# Antibody Fv replacements against ribosomal protein bL21

The target was large ribosomal subunit protein bL21 from Corynebacterium aurimucosum.

Target sequence: MYAIVKTGGKQYKVAEGDLVKVEKIEGEPGSSVALTPVLLVDGATVKSKAADLEKVSVSAEIVEQGKGPKIDILKYKNKTGYKRRLGHRQPVTTLKITGIK

Starting Fv, numbered sequentially along each chain: VH: EVKLQQSGAELVKPGASVKLSCTASGFIVTKYPIHWVKQRPGQGLEWIGRIYSEYDNIKYDPKFQGKATITVDMYSNIAYLRLTSLTSEDTAVYYCGRRTAPTGLDLWGAGTTVTVSS VL: DIELTQSPSSVPVTLGESVSISCRSSTSLVKPLVEIQLYWFLQRPGQSPQLLIYYASNRASGVSDRFSGSGSGTDFTLRISRVEAGDFGVYYCLQTSYAPYTFGSGTKLEIK

A model of the two together, with the target as the first chain:
């Protein structure tokens, strides 16, 4: 069984026990997080409609607060050579998926 | 059976150090946050800190930085609390607890009484 | 540091009565996407704490439905209906939304 969850504008495929690095969620390590499912796959069963997903619960635990790899943020107009380097590292949260029900 | 077994009472002199143990049974101690809590005689509960060994995540209340050190031995499945430079203010019962998602601190040891006598 | 103020500090109760215990946080415990990290414990005389309520309102496994938690933000309440002999002791709230984690000042439930 797995789910697709959406958080921070991105989607992630998750199963119970997975470690997933996501956009920062404010919270102490050990805090519980409710993730929003957009798809559930349980064997041959697939739930994708919002009404069916309202009954689906995806839970996770924050295990680490950190920063992602250093990136150069490019300020584009049509990707033609303007860029501004910001030395940016995205704040990330490591989640352990504790249940999908 | 899932439990936390704490070491026996300690009678210690001021200025000494003591190391309290909290033995996990029925689960792997590194897989869960282990918390330490202090309770002075007749007083409330005070959080000392926690260790989540699998992720190298250790946190202390600033009041206990330098006083307390929390460690884990994964081979013996024991969490430890070391207290240094003991004073009469360190006389208390010390509890260990396991945090279990989603319920929180649902498993507690029976506590270890530390008495610091002059 | 987050201060949790409990009231009353002590309450005498007759067996069979209902009682409410308050826990007030110095700051809101609400965080986006995160369950409210507010817990209730009972410590009976000579015993370690026992978890009663997690996430402000959920009963822990094996806890009687006579216990109920409510509240959000800064104000939280534990309600005990039909008080029994085993309910006497000191009740503590705990927050783990912000380190250092802090317990409330405690509320002693005692026989009237």

All structures and binding changes described here were predicted by computer, and none was measured at the bench.

## 1. Light-chain Val34 to Gln

Replacing light-chain Val34 with Gln reduced predicted binding. This CDR-L1 valine had lightly brushed target Ile25, Glu26 and Ser31 through Val33. A longer, polar side chain may have fitted poorly there, but the mutant could not be placed reliably on the target.

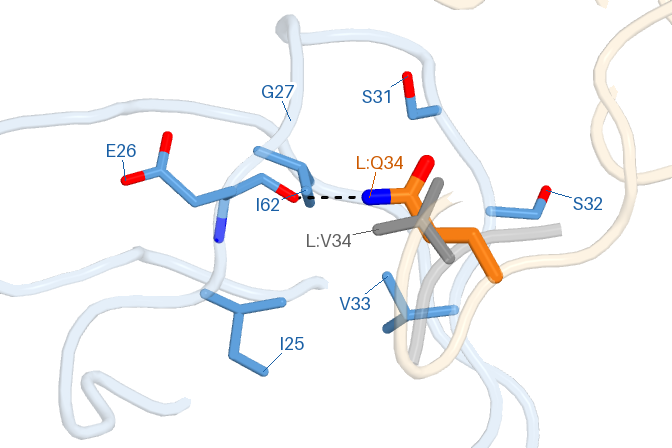
Light-chain Val34 to Gln, with the old side chain gray, the new one orange, and target residues including Ile25, Ser31 and Val33 blue. The close-ups each come from a single predicted structure, whose polar contacts are dashed; the text goes by what most predictions agree on, which may be fewer bonds.

## 2. Heavy-chain Arg99 to His

Predicted binding was essentially unchanged by heavy-chain Arg99 to His. In CDR-H3, arginine had rested against target Gly30 and hydrogen-bonded to its backbone. Histidine kept the bond without the packing, suggesting that the packing added little. The working design retained arginine.

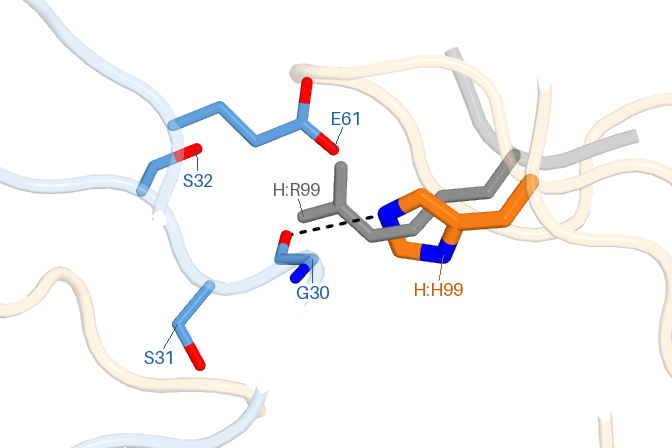
Heavy-chain Arg99 to His, with target Gly30, Ser31, Ser32 and Glu61.

## 3. Heavy-chain Tyr52 to Ala, light-chain Tyr101 to Gly

Together, heavy-chain Tyr52 to Ala and light-chain Tyr101 to Gly were predicted to destabilize the complex. Tyr52, in CDR-H2, had leaned on target Val63, while Tyr101, in CDR-L3, had lain against target Glu28 and hydrogen-bonded to the Pro29 backbone. Removing both rings probably cost useful contact surface, although the mutant's position was too uncertain to confirm this.

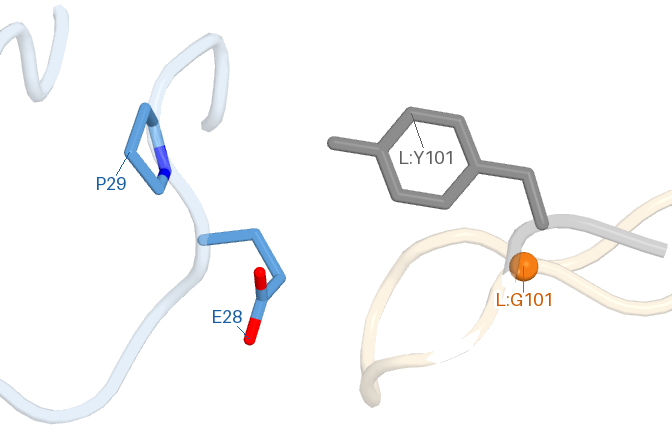
Light-chain Tyr101 to Gly, with target Glu28 and Pro29.

## 4. Heavy-chain Tyr55 to Asn, light-chain Lys31 to Tyr

Predicted affinity was lower with heavy-chain Tyr55 to Asn and light-chain Lys31 to Tyr. The CDR-H2 tyrosine had covered target Leu19 and Val63, and the CDR-L1 lysine had met target Glu26. No dependable arrangement emerged. Asparagine may have been a poor partner for the hydrophobic pair, but its effect could not be separated from the other replacement.

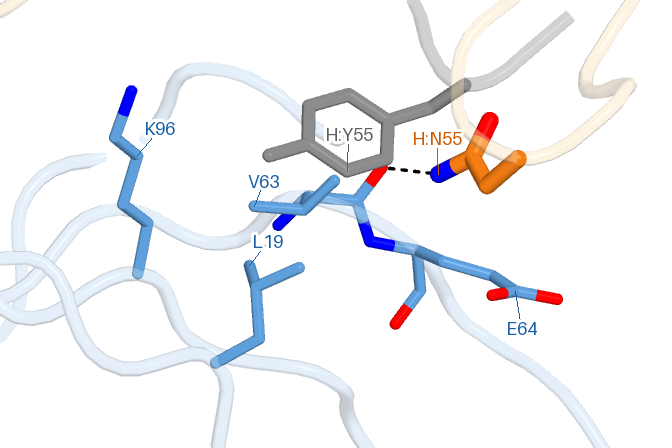
Heavy-chain Tyr55 to Asn, with target Leu19, Val63, Glu64 and Lys96.

## 5. Heavy-chain Arg50 to Lys, light-chain Tyr101 to Trp

Heavy-chain Arg50 to Lys with light-chain Tyr101 to Trp gave weaker predicted binding. Both original residues had faced the target loop at Glu28 and Pro29, Arg50 only grazing it from CDR-H2. Charge and aromatic character were conserved, so shape or hydrogen-bond geometry may have mattered, though the mutant's contacts were unresolved.

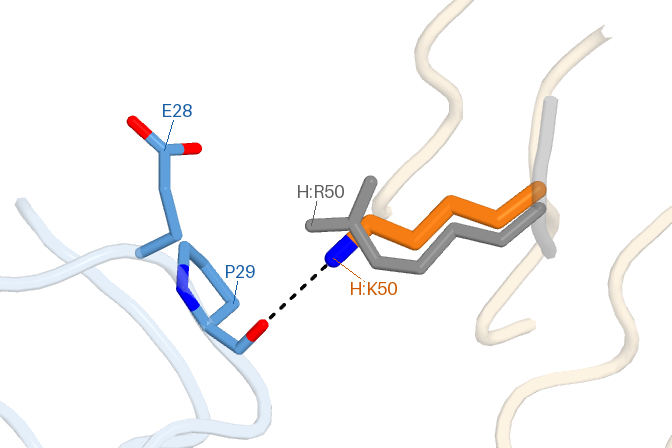
Heavy-chain Arg50 to Lys, with target Glu28 and Pro29.

## 6. Heavy-chain Tyr55 to Trp, light-chain Gln37 to Ile

Combining heavy-chain Tyr55 to Trp with light-chain Gln37 to Ile lowered predicted affinity. One replacement enlarged the ring that had covered target Leu19 and Val63, and the other removed a CDR-L1 amide that had sat against target Ser31. Crowding and lost polarity were both plausible causes, with no trustworthy model to distinguish them.

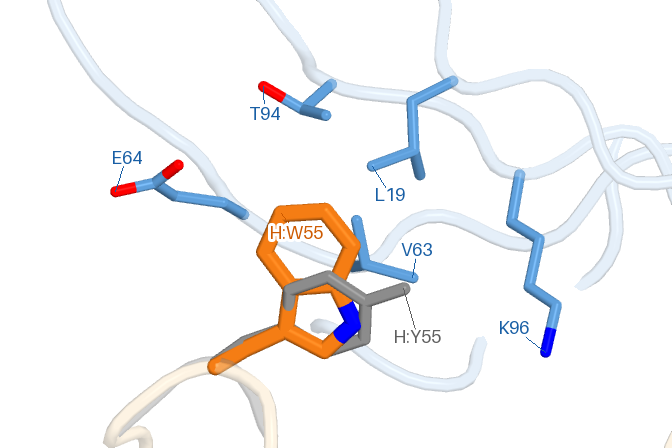
Heavy-chain Tyr55 to Trp, overlaid on the earlier design's pose, with target residues including Leu19, Val63 and Lys96.

## 7. Heavy-chain Tyr55 to His, light-chain Leu33 to Phe

The mutant carrying heavy-chain Tyr55 to His and light-chain Leu33 to Phe was predicted to bind more weakly. Leu33, in CDR-L1, had nestled against target Ile25 and shared a main-chain hydrogen bond with Ala34. Phenylalanine might have disturbed that fit, or histidine might have been too polar for target Leu19 and Val63, but the binding mode was uncertain. The starting Fv remained the working design.

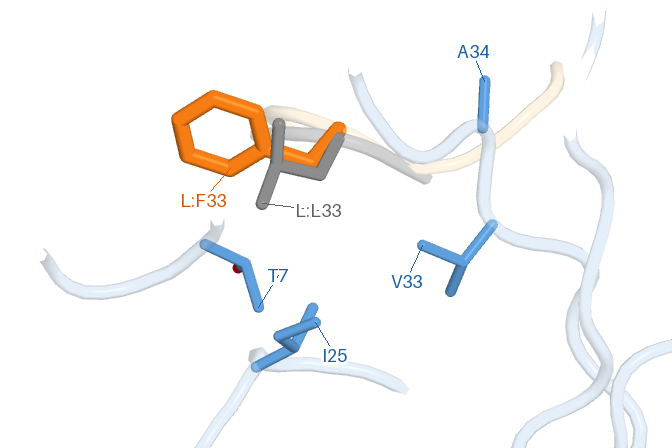
Light-chain Leu33 to Phe, with target Thr7, Ile25, Val33 and Ala34.

## 8. Heavy-chain Tyr55 to Phe, light-chain Tyr55 to Trp

Heavy-chain Tyr55 to Phe with light-chain Tyr55 to Trp improved predicted binding, and both entered the working design. Phenylalanine still covered target Leu19 and Val63, nonpolar strand residues that apparently had no need of a hydroxyl. In CDR-L2, tryptophan stayed against target Ser32 but lost the tyrosine's hydrogen bond to it. Its broader ring may have compensated, though neither replacement was tested alone.

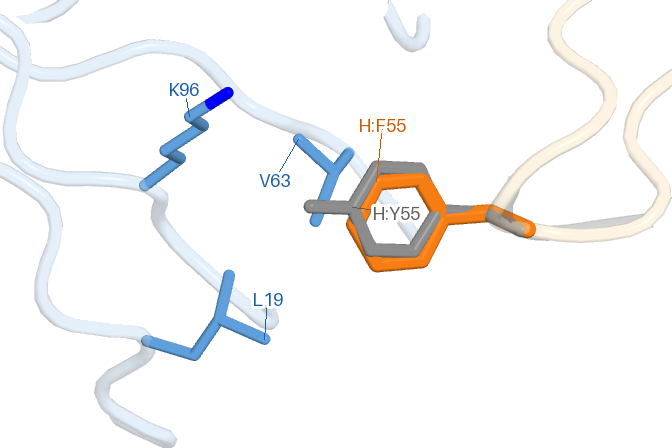
Heavy-chain Tyr55 to Phe, with target Leu19, Val63 and Lys96.

## 9. Heavy-chain Tyr52 to His and Phe55 to Met

Predicted binding fell below that of the new working design with heavy-chain Tyr52 to His and Phe55 to Met. Methionine still reached target Leu19 and Val63, whereas histidine lost the tyrosine's hold on Val63 and found no lasting substitute. That pointed toward position 52, although exchanging a rigid ring for flexible methionine may also have contributed.

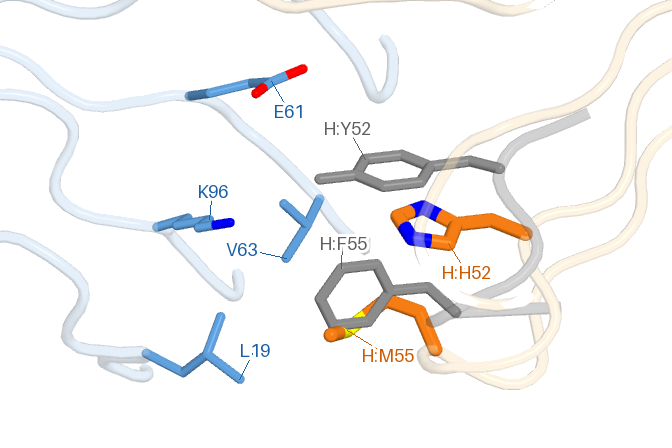
Heavy-chain Tyr52 to His and Phe55 to Met, with target Leu19, Glu61, Val63 and Lys96.

## 10. Light-chain Glu35 to Pro

Light-chain Glu35 to Pro was predicted to destabilize the complex. The CDR-L1 glutamate had lain against target Ser32, their backbones joined by a hydrogen bond. Proline, which has no backbone NH, lost that bond and settled against target Val33 and Ala34, apparently a poor exchange in this setting.

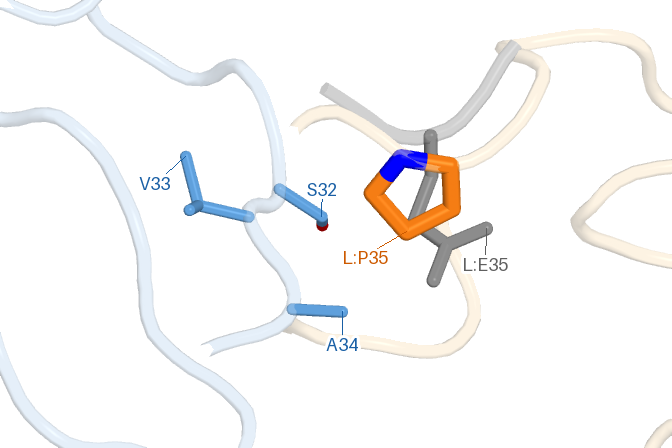
Light-chain Glu35 to Pro, with target Ser32, Val33 and Ala34.

## 11. Light-chain Val34 to Ser and Ser97 to Asn

With light-chain Val34 to Ser and Ser97 to Asn, predicted binding was much weaker. Val34 had made only glancing contacts, and Ser97, in CDR-L3, had just reached target Glu28, which hardly explained so large a loss. The mutant had no reliable placement. Taken with the first mutant, it hinted that position 34 preferred a nonpolar residue.

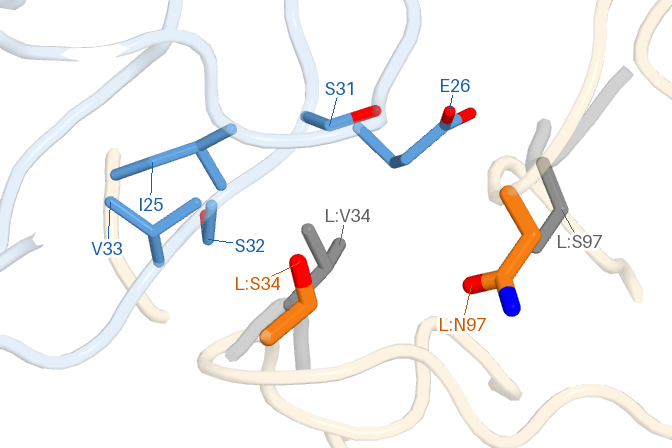
Light-chain Val34 to Ser and Ser97 to Asn, with target Ile25, Glu26 and Ser31 through Val33.

## 12. Light-chain Thr96 to Arg

Light-chain Thr96 to Arg reduced predicted affinity. The CDR-L3 threonine had skimmed target Glu28 and Ser31, and arginine ranged loosely over Glu28 through Ser31. Meanwhile heavy-chain Arg99 lost its hydrogen bond to the target Gly30 backbone, perhaps displaced by a second bulky, positive side chain.

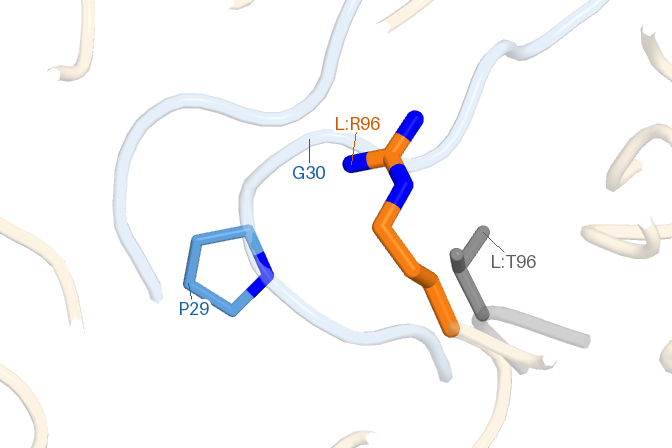
Light-chain Thr96 to Arg, with target Pro29 and Gly30.

## 13. Light-chain Lys31 to Gln

Predicted affinity was higher with light-chain Lys31 to Gln, which was carried forward. By this stage the lysine only grazed target Glu26, Gly27 and Glu28, and glutamine touched the first two just as lightly. These contacts did not explain the gain, but a positive charge seemed unnecessary here despite the acidic neighbours.

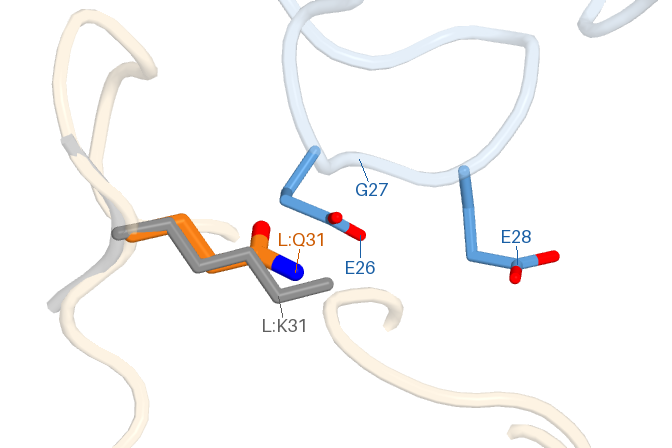
Light-chain Lys31 to Gln, with target Glu26, Gly27 and Glu28.

## 14. Heavy-chain Pro33 to Leu, light-chain Glu35 to Pro

Heavy-chain Pro33 to Leu and light-chain Glu35 to Pro were together predicted to stabilize the complex, and both were kept. In CDR-H1, Pro33 had scarcely reached target Glu61, whereas leucine sat against the nonpolar ring of target Pro29. Heavy-chain Tyr52 gained packing and a hydrogen bond with target Glu61, and light-chain Gln31 closed onto target Glu26.

Light-chain Pro35 only brushed target Ser32, and the main-chain bond there disappeared, as did the one between light-chain Leu33 and target Ala34. Since Glu35 to Pro had earlier weakened predicted binding, the new leucine may have outweighed or altered its effect. However, that leucine was never tested alone, and Gln31 had arrived in between.

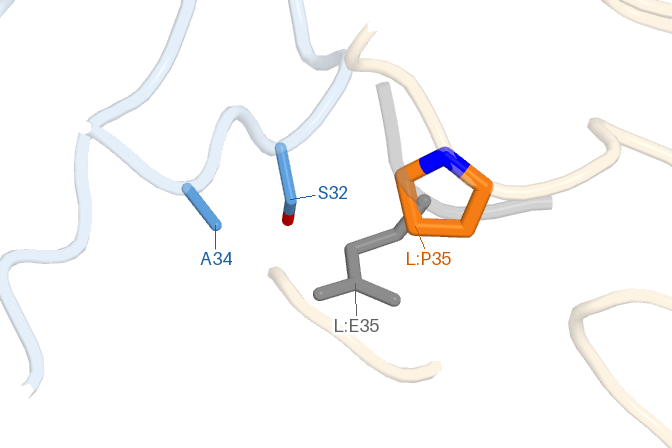
Light-chain Glu35 to Pro, with target Ser32 and Ala34.

## 15. Heavy-chain Asn57 to Asp, light-chain Ser97 to His

Heavy-chain Asn57 to Asp with light-chain Ser97 to His weakened predicted binding. In the working design, Asn57 of CDR-H2 hydrogen-bonded to the target Val63 backbone. Aspartate lost that bond, plausibly because its side chain could not donate one, and merely grazed target Pro29. Histidine, like serine, hardly met target Glu28. Elsewhere, heavy-chain Tyr52 stopped packing against target Glu61, and target Glu26 lost both its packing with light-chain Gln31 and its hydrogen bond with light-chain Tyr98.

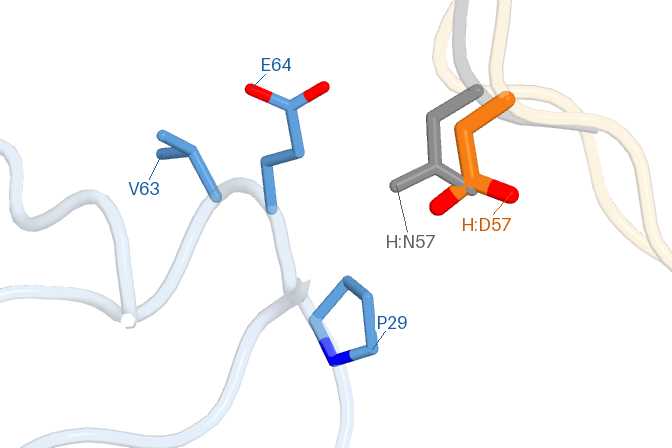
Heavy-chain Asn57 to Asp, with target Pro29, Val63 and Glu64.

## The final design and what bL21 favored

Mutant 14 was the best overall, carrying heavy-chain Pro33 to Leu and Tyr55 to Phe, and light-chain Lys31 to Gln, Glu35 to Pro and Tyr55 to Trp. Its predicted binding was far stronger than the starting Fv's, and its interface was modelled with moderate confidence.

Final sequence: VH: EVKLQQSGAELVKPGASVKLSCTASGFIVTKYLIHWVKQRPGQGLEWIGRIYSEFDNIKYDPKFQGKATITVDMYSNIAYLRLTSLTSEDTAVYYCGRRTAPTGLDLWGAGTTVTVSS VL: DIELTQSPSSVPVTLGESVSISCRSSTSLVQPLVPIQLYWFLQRPGQSPQLLIYWASNRASGVSDRFSGSGSGTDFTLRISRVEAGDFGVYYCLQTSYAPYTFGSGTKLEIK

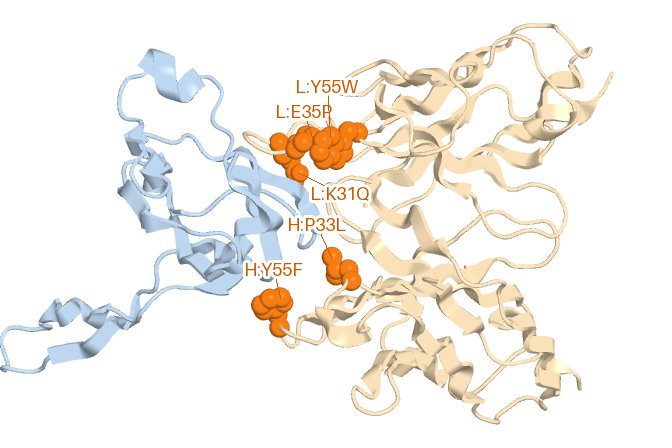
The final complex, with the target pale blue, the Fv pale orange and side chains that differ from the start as orange spheres.

On the target's strands, the predictions favored heavy-chain aromatics: Phe55 over Leu19 and Val63, and Tyr52 against Val63 and Glu61, with the neutral amide of Asn57 bonding to the Val63 backbone. From the light chain, compact Val34 and polar Gln37 met target Ser31, and broad Trp55 covered Ser32.

Around the target's loop, the preferred design set leucine at position 33 of both chains, heavy against Pro29 and light against Ile25. Heavy-chain Arg50 formed a salt bridge with target Glu28, and Arg99 bonded to the Gly30 backbone, a role histidine also filled. Light-chain Tyr98 and Tyr101 hydrogen-bonded to target Glu26 and Glu28 respectively, and glutamine was preferred to lysine at light-chain position 31.

The predictions argued against polar residues at light-chain position 34, arginine at light-chain 96, and light-chain Pro35 without the later replacements. With less certainty, because the changes came in pairs, they also disfavored replacing heavy-chain Tyr52 or light-chain Tyr101, and making heavy-chain position 57 acidic.